The starting design was a nanobody of 118 residues, modeled against a PqqD family protein.

Target sequence: MRIKEGFTLLNVCGESIVVAEGETNIDFNNILSLSESACFLWENIKDKDFTVDTLASLLTNEYEVTYEVAKNDAQVFINHLQDMKIII

Starting nanobody: EVQLQASGGGLVQPGGSLRLSCAASGITVSDNLMSWYRQAPGKQREVVATILKSGATFYQDSVEGRFTISRDMAKNTVYLQMNSLKPEDTAVYFCNAQVTERLLAIYWGQGTQVTVSS

In silico complex, binder last:
């Protein structure tokens, strides 16, 4: 899996949001609000191929969570990204 | 359990106004990113307006200056005031909440139909 080109993480008034960029403007047709840990994942997987296990390993290395919890949370996150058409 | 209940749709003439309401339970509207989406027949669902936790607002270009998103913390409700309505605004409108309790959780309300026709 891979994040599509043209999606950017921004900080707006203390909130981390992912938006699509149009030719001249930010395209607000695809907006995601990301938690701190979701931002950590985003920054580590943008511009590369990844799997559910990639995300789970990143979470277990950075946070105090079991692999089972991390993999479940990662799968839910991936499902949302797929539903929003952000990954290929 | 999180529930979003959208209402306020209807039939209106071009140039008219409508106010949509999204009553939330299970979350607090000021603690989460809240949005209105719409879907016209045969088209993909698109975001119309977003209000951030801070209260900052963003609008799709085609509705900016005509639509206003707001919230009432006492009623735990998000509104979309739609003015100067055009036939191209005809769609099913959906309330949406993005909750960051773990990584991300997304909740949708049921749609409310808005029809702009003479």
């Amino acid at each position: 899996m891979r994040i599509k080109e043209g999606f950017t993480l921004l900080n707006v008034c203390g909130e981390s949001i992912v938006v699509a960029e149009g030719e001249t403007n930010i395209d607000f047709n695809n907006i995601l609000s990301l938690s701190e840990s979701a931002c950590f994942l985003w920054e580590n997987i943008k511009d590369k191929d990844f799997t559910v296990d990639t995300l789970a390993s990143l979470l277990t290395n950075e946070y105090e969570v079991t692999y089972e919890v991390a993999k479940n949370d990662a799968q839910v996150f991936i499902n949302h990204l797929q539903d929003m058409k952000i990954i290929i | 359990e999180v529930q979003l209940q959208a209402s306020g749709g209807g039939l209106v003439q071009p140039g008219g106004s409508l106010r949509l309401s999204c009553a939330a339970s299970g979350i607090t509207v000021s603690d989460n990113l809240m949005s209105w989406y719409r879907q016209a027949p045969g088209k993909q669902r698109e975001v119309v307006a977003t209000i951030l936790k801070s209260g900052a607002t963003f609008y799709q270009d085609s509705v900016e200056g005509r639509f206003t998103i707001s919230r009432d913390m006492a009623k735990n409700t998000v509104y979309l005031q739609m003015n100067s309505l055009k036939p191209e605004d005809t769609a099913v409108y959906f309330c949406n909440a993005q909750v960051t309790e773990r990584l991300l959780a997304i909740y949708w309300g049921q749609g409310t139909q808005v029809t702009v026709s003479s």

Residues are numbered sequentially along each chain, not by an antibody scheme. All structures and binding effects here were computed, and none has been tested by experiment.

The nanobody's CDR3 reached across to the target's helices. Its L103 nestled among target S37, A38, L41, L59, D73 and F77, while R102 formed a salt bridge with target D73. Binder L104 and I106 lay against target H80, and Q98 hydrogen-bonded to the backbone of the target strand at I31 and S33. In CDR2, L52 and K53 met another stretch of strand, around target E15.

## Design 1: R102F

With R102F in CDR3, computed binding went up. The arginine's salt bridge to target D73 disappeared, but the phenylalanine kept the backbone hydrogen bond to target S35 and settled against S37, L59, Y63 and D73. Covering that partly hydrophobic patch was probably worth more than the charge pair. This became the best design so far.

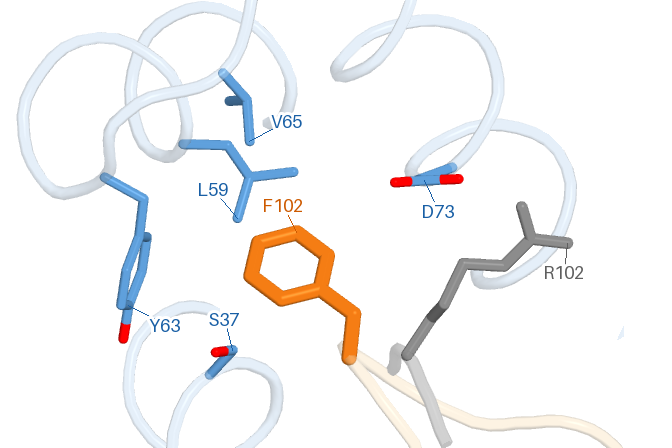
R102F near target S37, L59, Y63, V65 and D73, with the old side chain gray, the new one orange and the target's residues blue. Dashes in these pictures mark polar contacts in a single prediction; the text counts only contacts that most of the models share.

## Design 2: K53G+F58Y+F102W+L103V

The calculation strongly disfavored K53G+F58Y+F102W+L103V, spread across CDR2 and CDR3. No reliable binding mode emerged. Glycine removed the side chain beside target E15, tyrosine added a hydroxyl to the ring contacting target F28 and I31, tryptophan enlarged position 102, and valine shortened position 103. Any of these could have contributed.

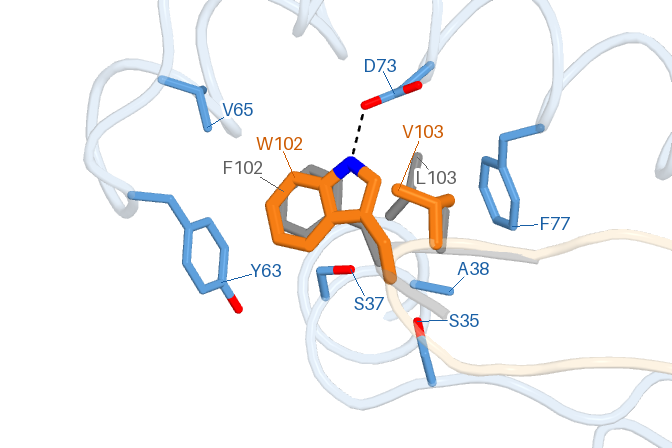
F102W and L103V near target S35, S37, A38, Y63, D73 and F77.

## Design 3: F102R+L103I

F102R+L103I sent computed binding sharply down, and the nanobody could not be placed with confidence. Because arginine was the original residue at 102, this was simply the starting design with L103I, which casts suspicion on the isoleucine. It is as hydrophobic as leucine but branches closer to the backbone, a shape that may fit poorly among target A38, L41 and F77.

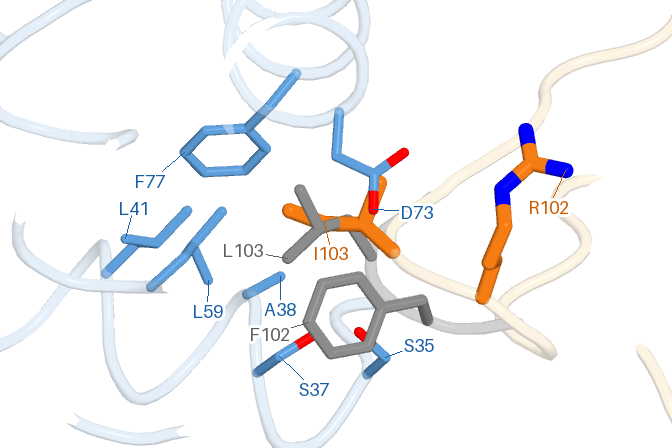
L103I and F102R beside target S37, A38, L41, L59, D73 and F77.

## Design 4: L103F+A105G

Computed binding fell steeply with L103F+A105G, and the complex had no dependable arrangement. Phenylalanine may have been too bulky for the pocket that leucine filled between the target's helices. Binder A105 had only grazed target H80, but a glycine there could also have loosened CDR3, so the cause remained unsettled.

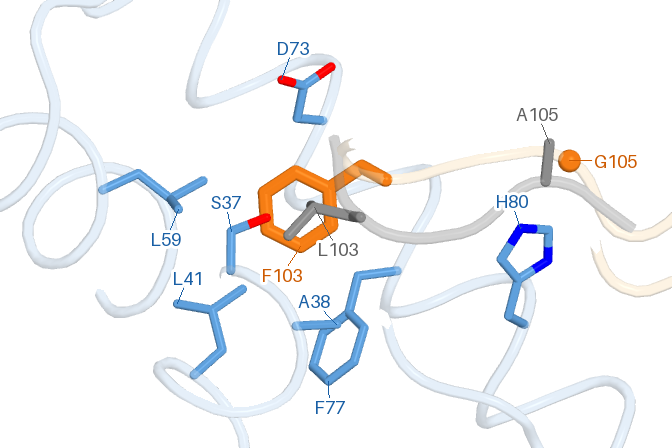
L103F and A105G with target A38, L41, L59, F77 and H80.

## Design 5: L33Y+L103I

L33Y+L103I was heavily disfavored by the calculation, which left the nanobody's position uncertain. In CDR1, a large aromatic ring replaced the leucine resting on target S33. The result fit the idea that isoleucine suits position 103 poorly, even with F102 beside it, although the tyrosine may have done its own damage.

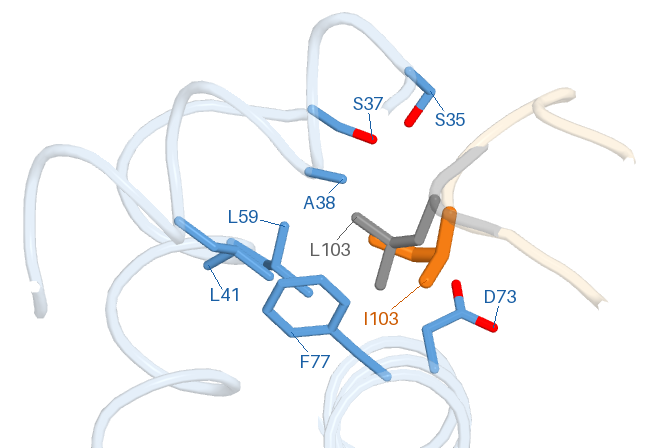
L103I among target S37, A38, L41, L59, D73 and F77.

## Design 6: F58L+F102W+L104R+A105L

For F58L+F102W+L104R+A105L, computed binding dropped a long way, with no trustworthy complex to inspect. Binder L104 had lain against target L32, F77 and H80, a largely nonpolar setting that could be costly for a charged arginine. But CDR2 also lost the ring next to target F28 and I31, and positions 102 and 105 grew, so no single mutation could be blamed.

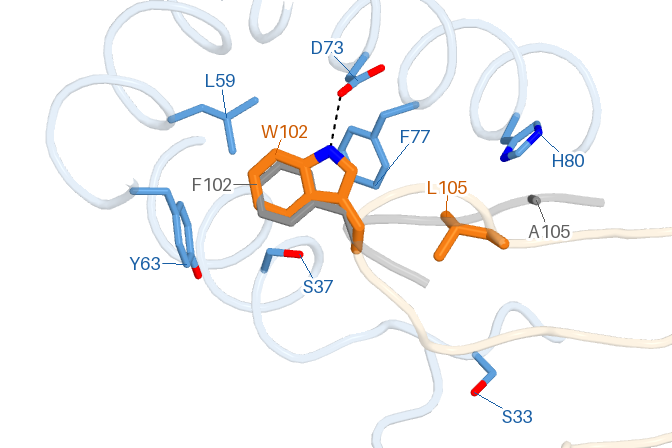
F102W and A105L near target S37, L59, Y63, D73, F77 and H80.

## Design 7: T50A

T50A in CDR2 left computed binding essentially unchanged. Alanine touched target I31 as threonine had, suggesting that the hydroxyl was dispensable. Framework Y37 gained hydrogen bonds to target N30 and the I31 backbone, while other contacts slipped, including binder F58 with target F28 and binder F102 with target S37. Design 1 remained the best design so far.

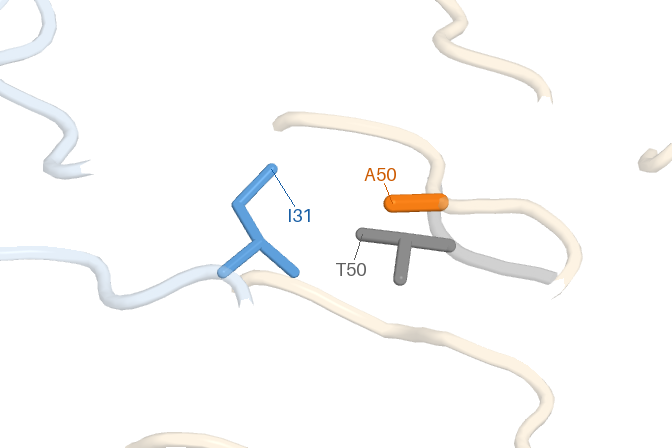
T50A next to target I31.

## Design 8: L104Y

On its own, L104Y in CDR3 drove computed binding far down. The leucine had fitted against target L32, F77 and H80, whereas the tyrosine version found no convincing placement. A long, rigid ring probably needed more room than this spot between the target's strand and helix could offer.

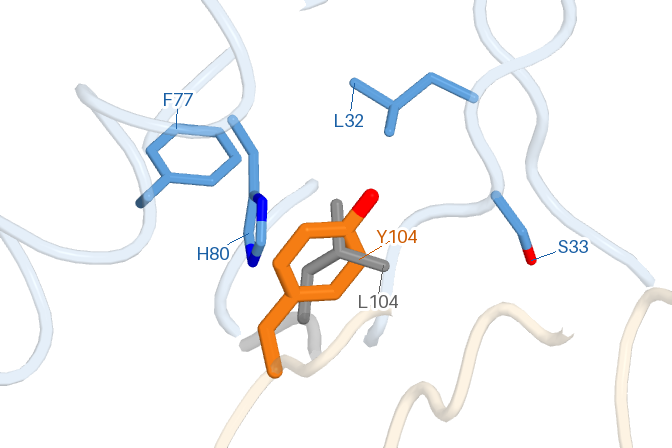
L104Y beside target L32, S33, F77 and H80.

## Design 9: L52F+F102M

The calculation disfavored L52F+F102M. In CDR2, phenylalanine kept the leucine's contacts with target V12 and E15 and also reached I17. In CDR3, methionine retained the backbone hydrogen bond to target S35 but lost the ring's contacts with S37, L59, Y63 and D73. That loss seems the likelier cause, despite new framework contacts along target N29 to I31, though neither mutation was tried alone.

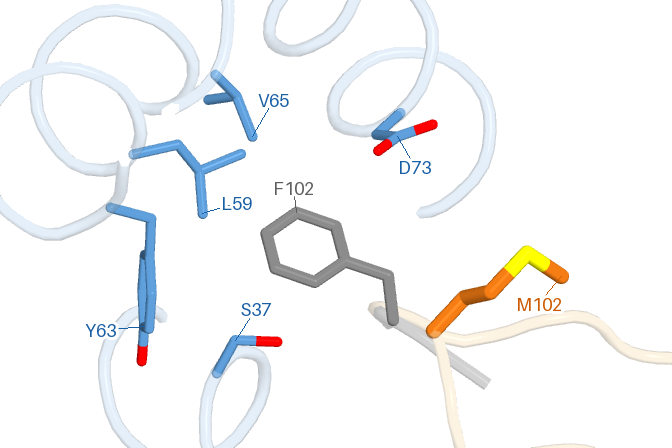
F102M near target S37, L59, Y63, V65 and D73.

## Design 10: L33I

Computed binding went down with L33I in CDR1. Both leucine and isoleucine rested against target S33, and nothing else changed detectably, so the contacts did not explain the decline.

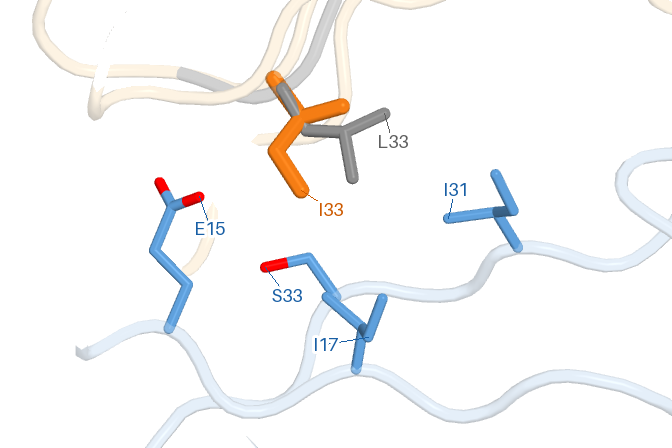
L33I with target E15, I17, I31 and S33.

## Design 11: L52Y+F58L+E101Y+L103V

L52Y+F58L+E101Y+L103V brought a large fall in computed binding, and the modeling did not settle on a credible complex. Tyrosines replaced the leucine beside target V12 and E15 and the glutamate that skimmed target S35, while position 58 lost its ring. As in design 2, valine may have underfilled the pocket at binder position 103, but the accompanying mutations again obscured its role.

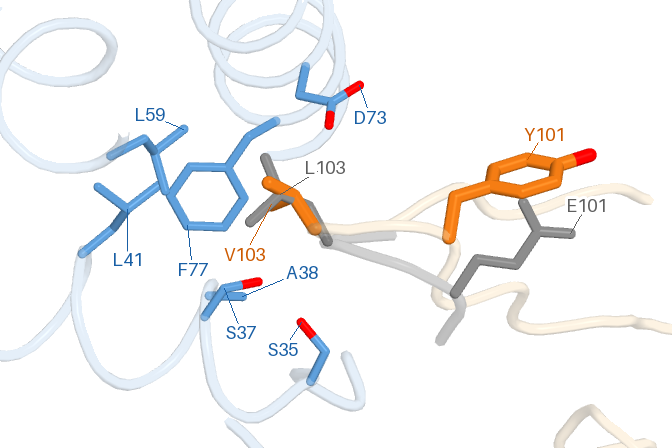
L103V and E101Y near target S35, S37, A38, L41, D73 and F77.

## Design 12: T50A+E101D+L104T+A105L

With T50A+E101D+L104T+A105L, computed binding rose sharply. The clearest change was at binder position 104. Threonine gave up the leucine's contacts with target L32 and H80, stayed against F77, and formed hydrogen bonds to the target backbone at S33 and S35. Its hydroxyl plausibly satisfied backbone groups that leucine could not.

Binder A50 still touched target I31, D101 only brushed target S35, and L105 lightly met target V76 and H80. Framework Y37 gained a hydrogen bond to the target I31 backbone, while L103 lost its backbone bond to target S35. The gain belonged to the set, and all four mutations joined R102F in the best design so far.

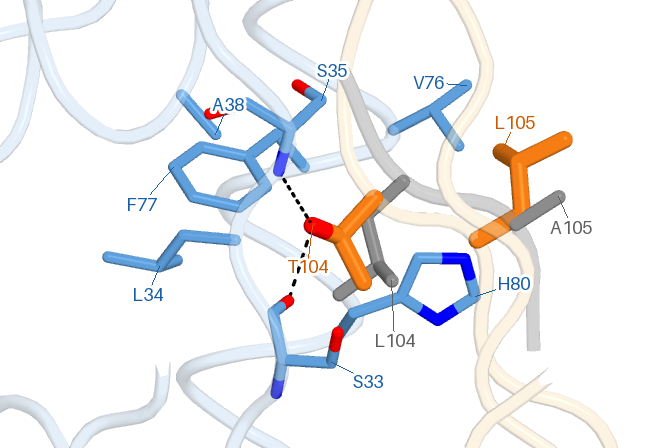
L104T and A105L beside target S33, L34, S35, V76, F77 and H80.

## Design 13: L52E+D101N+T104S+L105N

The calculation came out strongly against L52E+D101N+T104S+L105N and gave no reliable placement. Glutamate put a negative charge where binder L52 had touched target V12, E15 and I17, inviting repulsion from E15. Serine kept a hydroxyl at 104 but lacked threonine's methyl group, which may help it sit against target F77. The asparagines replaced residues with only marginal contacts, and the individual effects could not be separated.

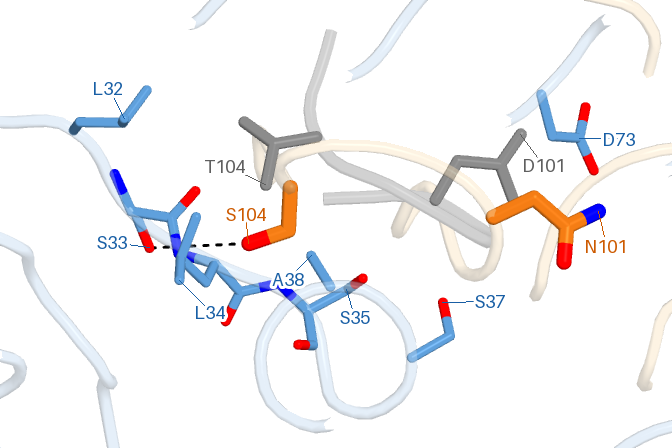
T104S and D101N near target L32, S33, L34, S35 and S37.

## Design 14: T104L+L105A

T104L+L105A, which restored the original residues at both positions, lowered computed binding greatly. Leucine still touched target F77, but the hydrogen bonds from position 104 to the target's S33 and S35 backbone vanished. Binder F102 also lost contacts with target S37, V65 and D73, although L103 regained its backbone bond to target S35.

Since A50 and D101 were still present, they were not enough to produce the gain of design 12. That pointed to the pair at 104 and 105, with the contacts suggesting threonine as the main contributor.

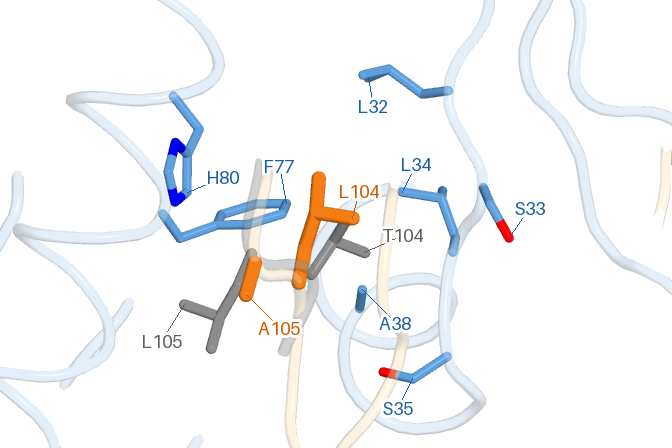
T104L and L105A with target L32, S33, S35, F77 and H80.

## Design 15: T100G+L103R

Computed binding plunged with T100G+L103R, and the model offered no clear way for the proteins to meet. Glycine removed the side chain lying along target S33, L34 and S35. Arginine brought a charge to the pocket lined by target A38, L41, L59 and F77, where burial would probably be expensive even with D73 nearby. Either mutation could have unsettled CDR3.

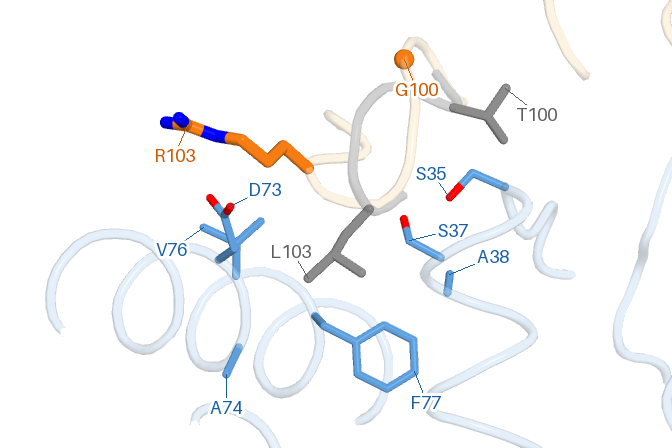
L103R and T100G near target S35, S37, A38, D73 and F77.

## Design 16: A50T+K53R+F102G+T104L

A50T+K53R+F102G+T104L was disfavored by a wide margin in the calculation. Binder R53 added a salt bridge to target E15, and T50 kept the contact with target I31. However, glycine vacated the patch around target L59, Y63 and V65, and L104 traded the hydrogen bonds to target S33 and S35 for contacts with L32 and H80. Framework R45 also lost its salt bridge to target D83. The CDR3 losses probably outweighed the new charge pair.

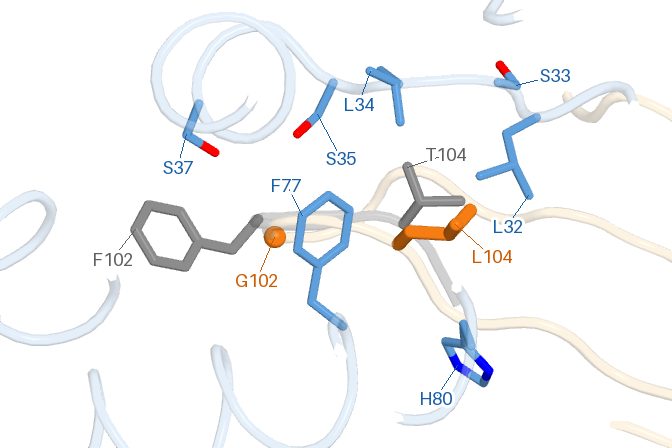
T104L and F102G beside target L32, S33, S35, S37, F77 and H80.

## Design 17: T100N+I106V

The calculation favored T100N+I106V, both in CDR3. Threonine had simply rested along target S33 to S35, whereas asparagine hydrogen-bonded to S33 and to the S35 backbone. Valine preserved the isoleucine's contacts with target H80 and M84, including the backbone bond to H80, though framework Y37 and W108 lost touch with target M84. The amide's new bonds offer the likelier explanation, but the mutations were only tried together. Both were carried into the best design so far.

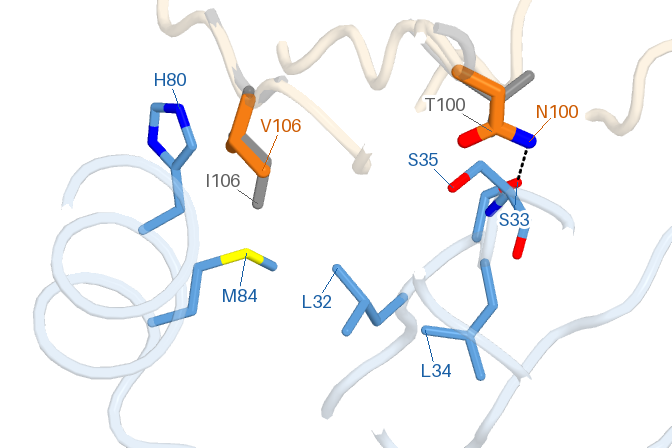
T100N and I106V with target S33, L34, S35, H80 and M84.

## Design 18: F102D

F102D alone cut computed binding drastically and left the binding mode unresolved. The phenylalanine had covered target S37, L59, Y63, V65 and D73. Aspartate offered little nonpolar surface and would have brought a negative charge close to D73, so lost packing and repulsion may both have mattered.

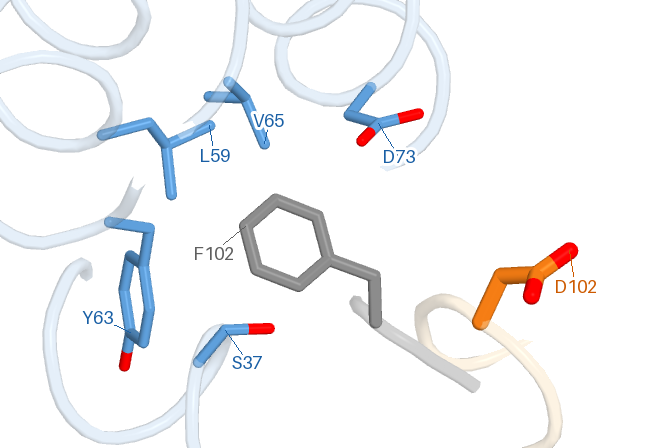
F102D near target S37, L59, Y63, V65 and D73.

## Design 19: L52K

Computed binding went far down with L52K in CDR2, and no believable complex formed in the model. Lysine might have paired with target E15, but the leucine had also covered the hydrophobic V12 and I17. Together with the glutamate in design 13, this suggested that the spot takes a charge of either sign poorly.

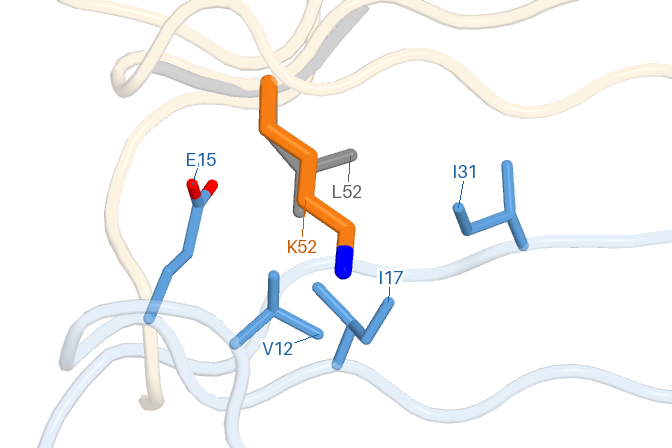
L52K laid onto the earlier design's pose, beside target V12, E15, I17 and I31.

## What the predictions favored

The best overall was design 17, carrying T50A+T100N+E101D+R102F+L104T+A105L+I106V. Its computed binding was far above that of the starting design, and its interface was predicted with confidence.

Final nanobody: EVQLQASGGGLVQPGGSLRLSCAASGITVSDNLMSWYRQAPGKQREVVAAILKSGATFYQDSVEGRFTISRDMAKNTVYLQMNSLKPEDTAVYFCNAQVNDFLTLVYWGQGTQVTVSS

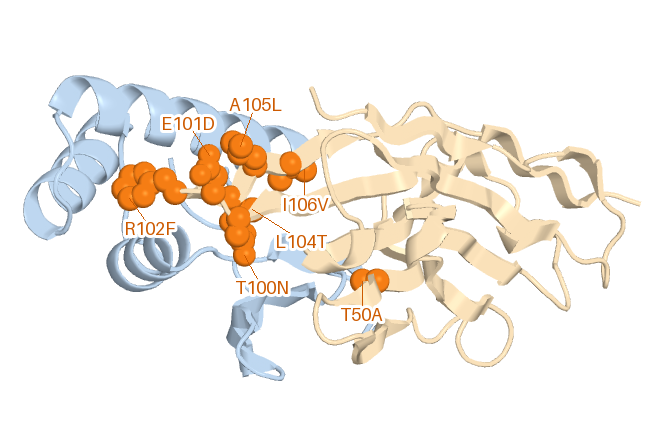
The whole final complex, with the target pale blue, the binder pale orange and the side chains that differ from the start as orange spheres.

The predictions favored a CDR3 that combined fitted hydrophobic side chains with compact hydrogen-bonding ones. Binder position 102 did best with phenylalanine, against target L59, Y63 and V65. Position 103 preferred leucine in the pocket of target A38, L41, L59 and F77: every design that replaced it fared far worse, although each carried other mutations too. Threonine at 104 and asparagine at 100 bonded to the target's S33 to S35 stretch, and were favored in company with L105 and V106, respectively.

Outside CDR3, the calculation preferred leucine at binder position 52, over target V12 and I17, and leucine rather than isoleucine at 33. Position 50 accepted either alanine or threonine. Binder Q98, Y37 and V47 held the target strand from N29 to S33, and R45 paired with target D83, though none of these was varied.

The changes to avoid, according to these predictions, were a bulky ring at binder position 104, a change of size or branching at 103, and charged side chains at 52 or 102. Even beside the target's acidic E15 and D73, the model favored a well-fitted nonpolar residue at those last two positions.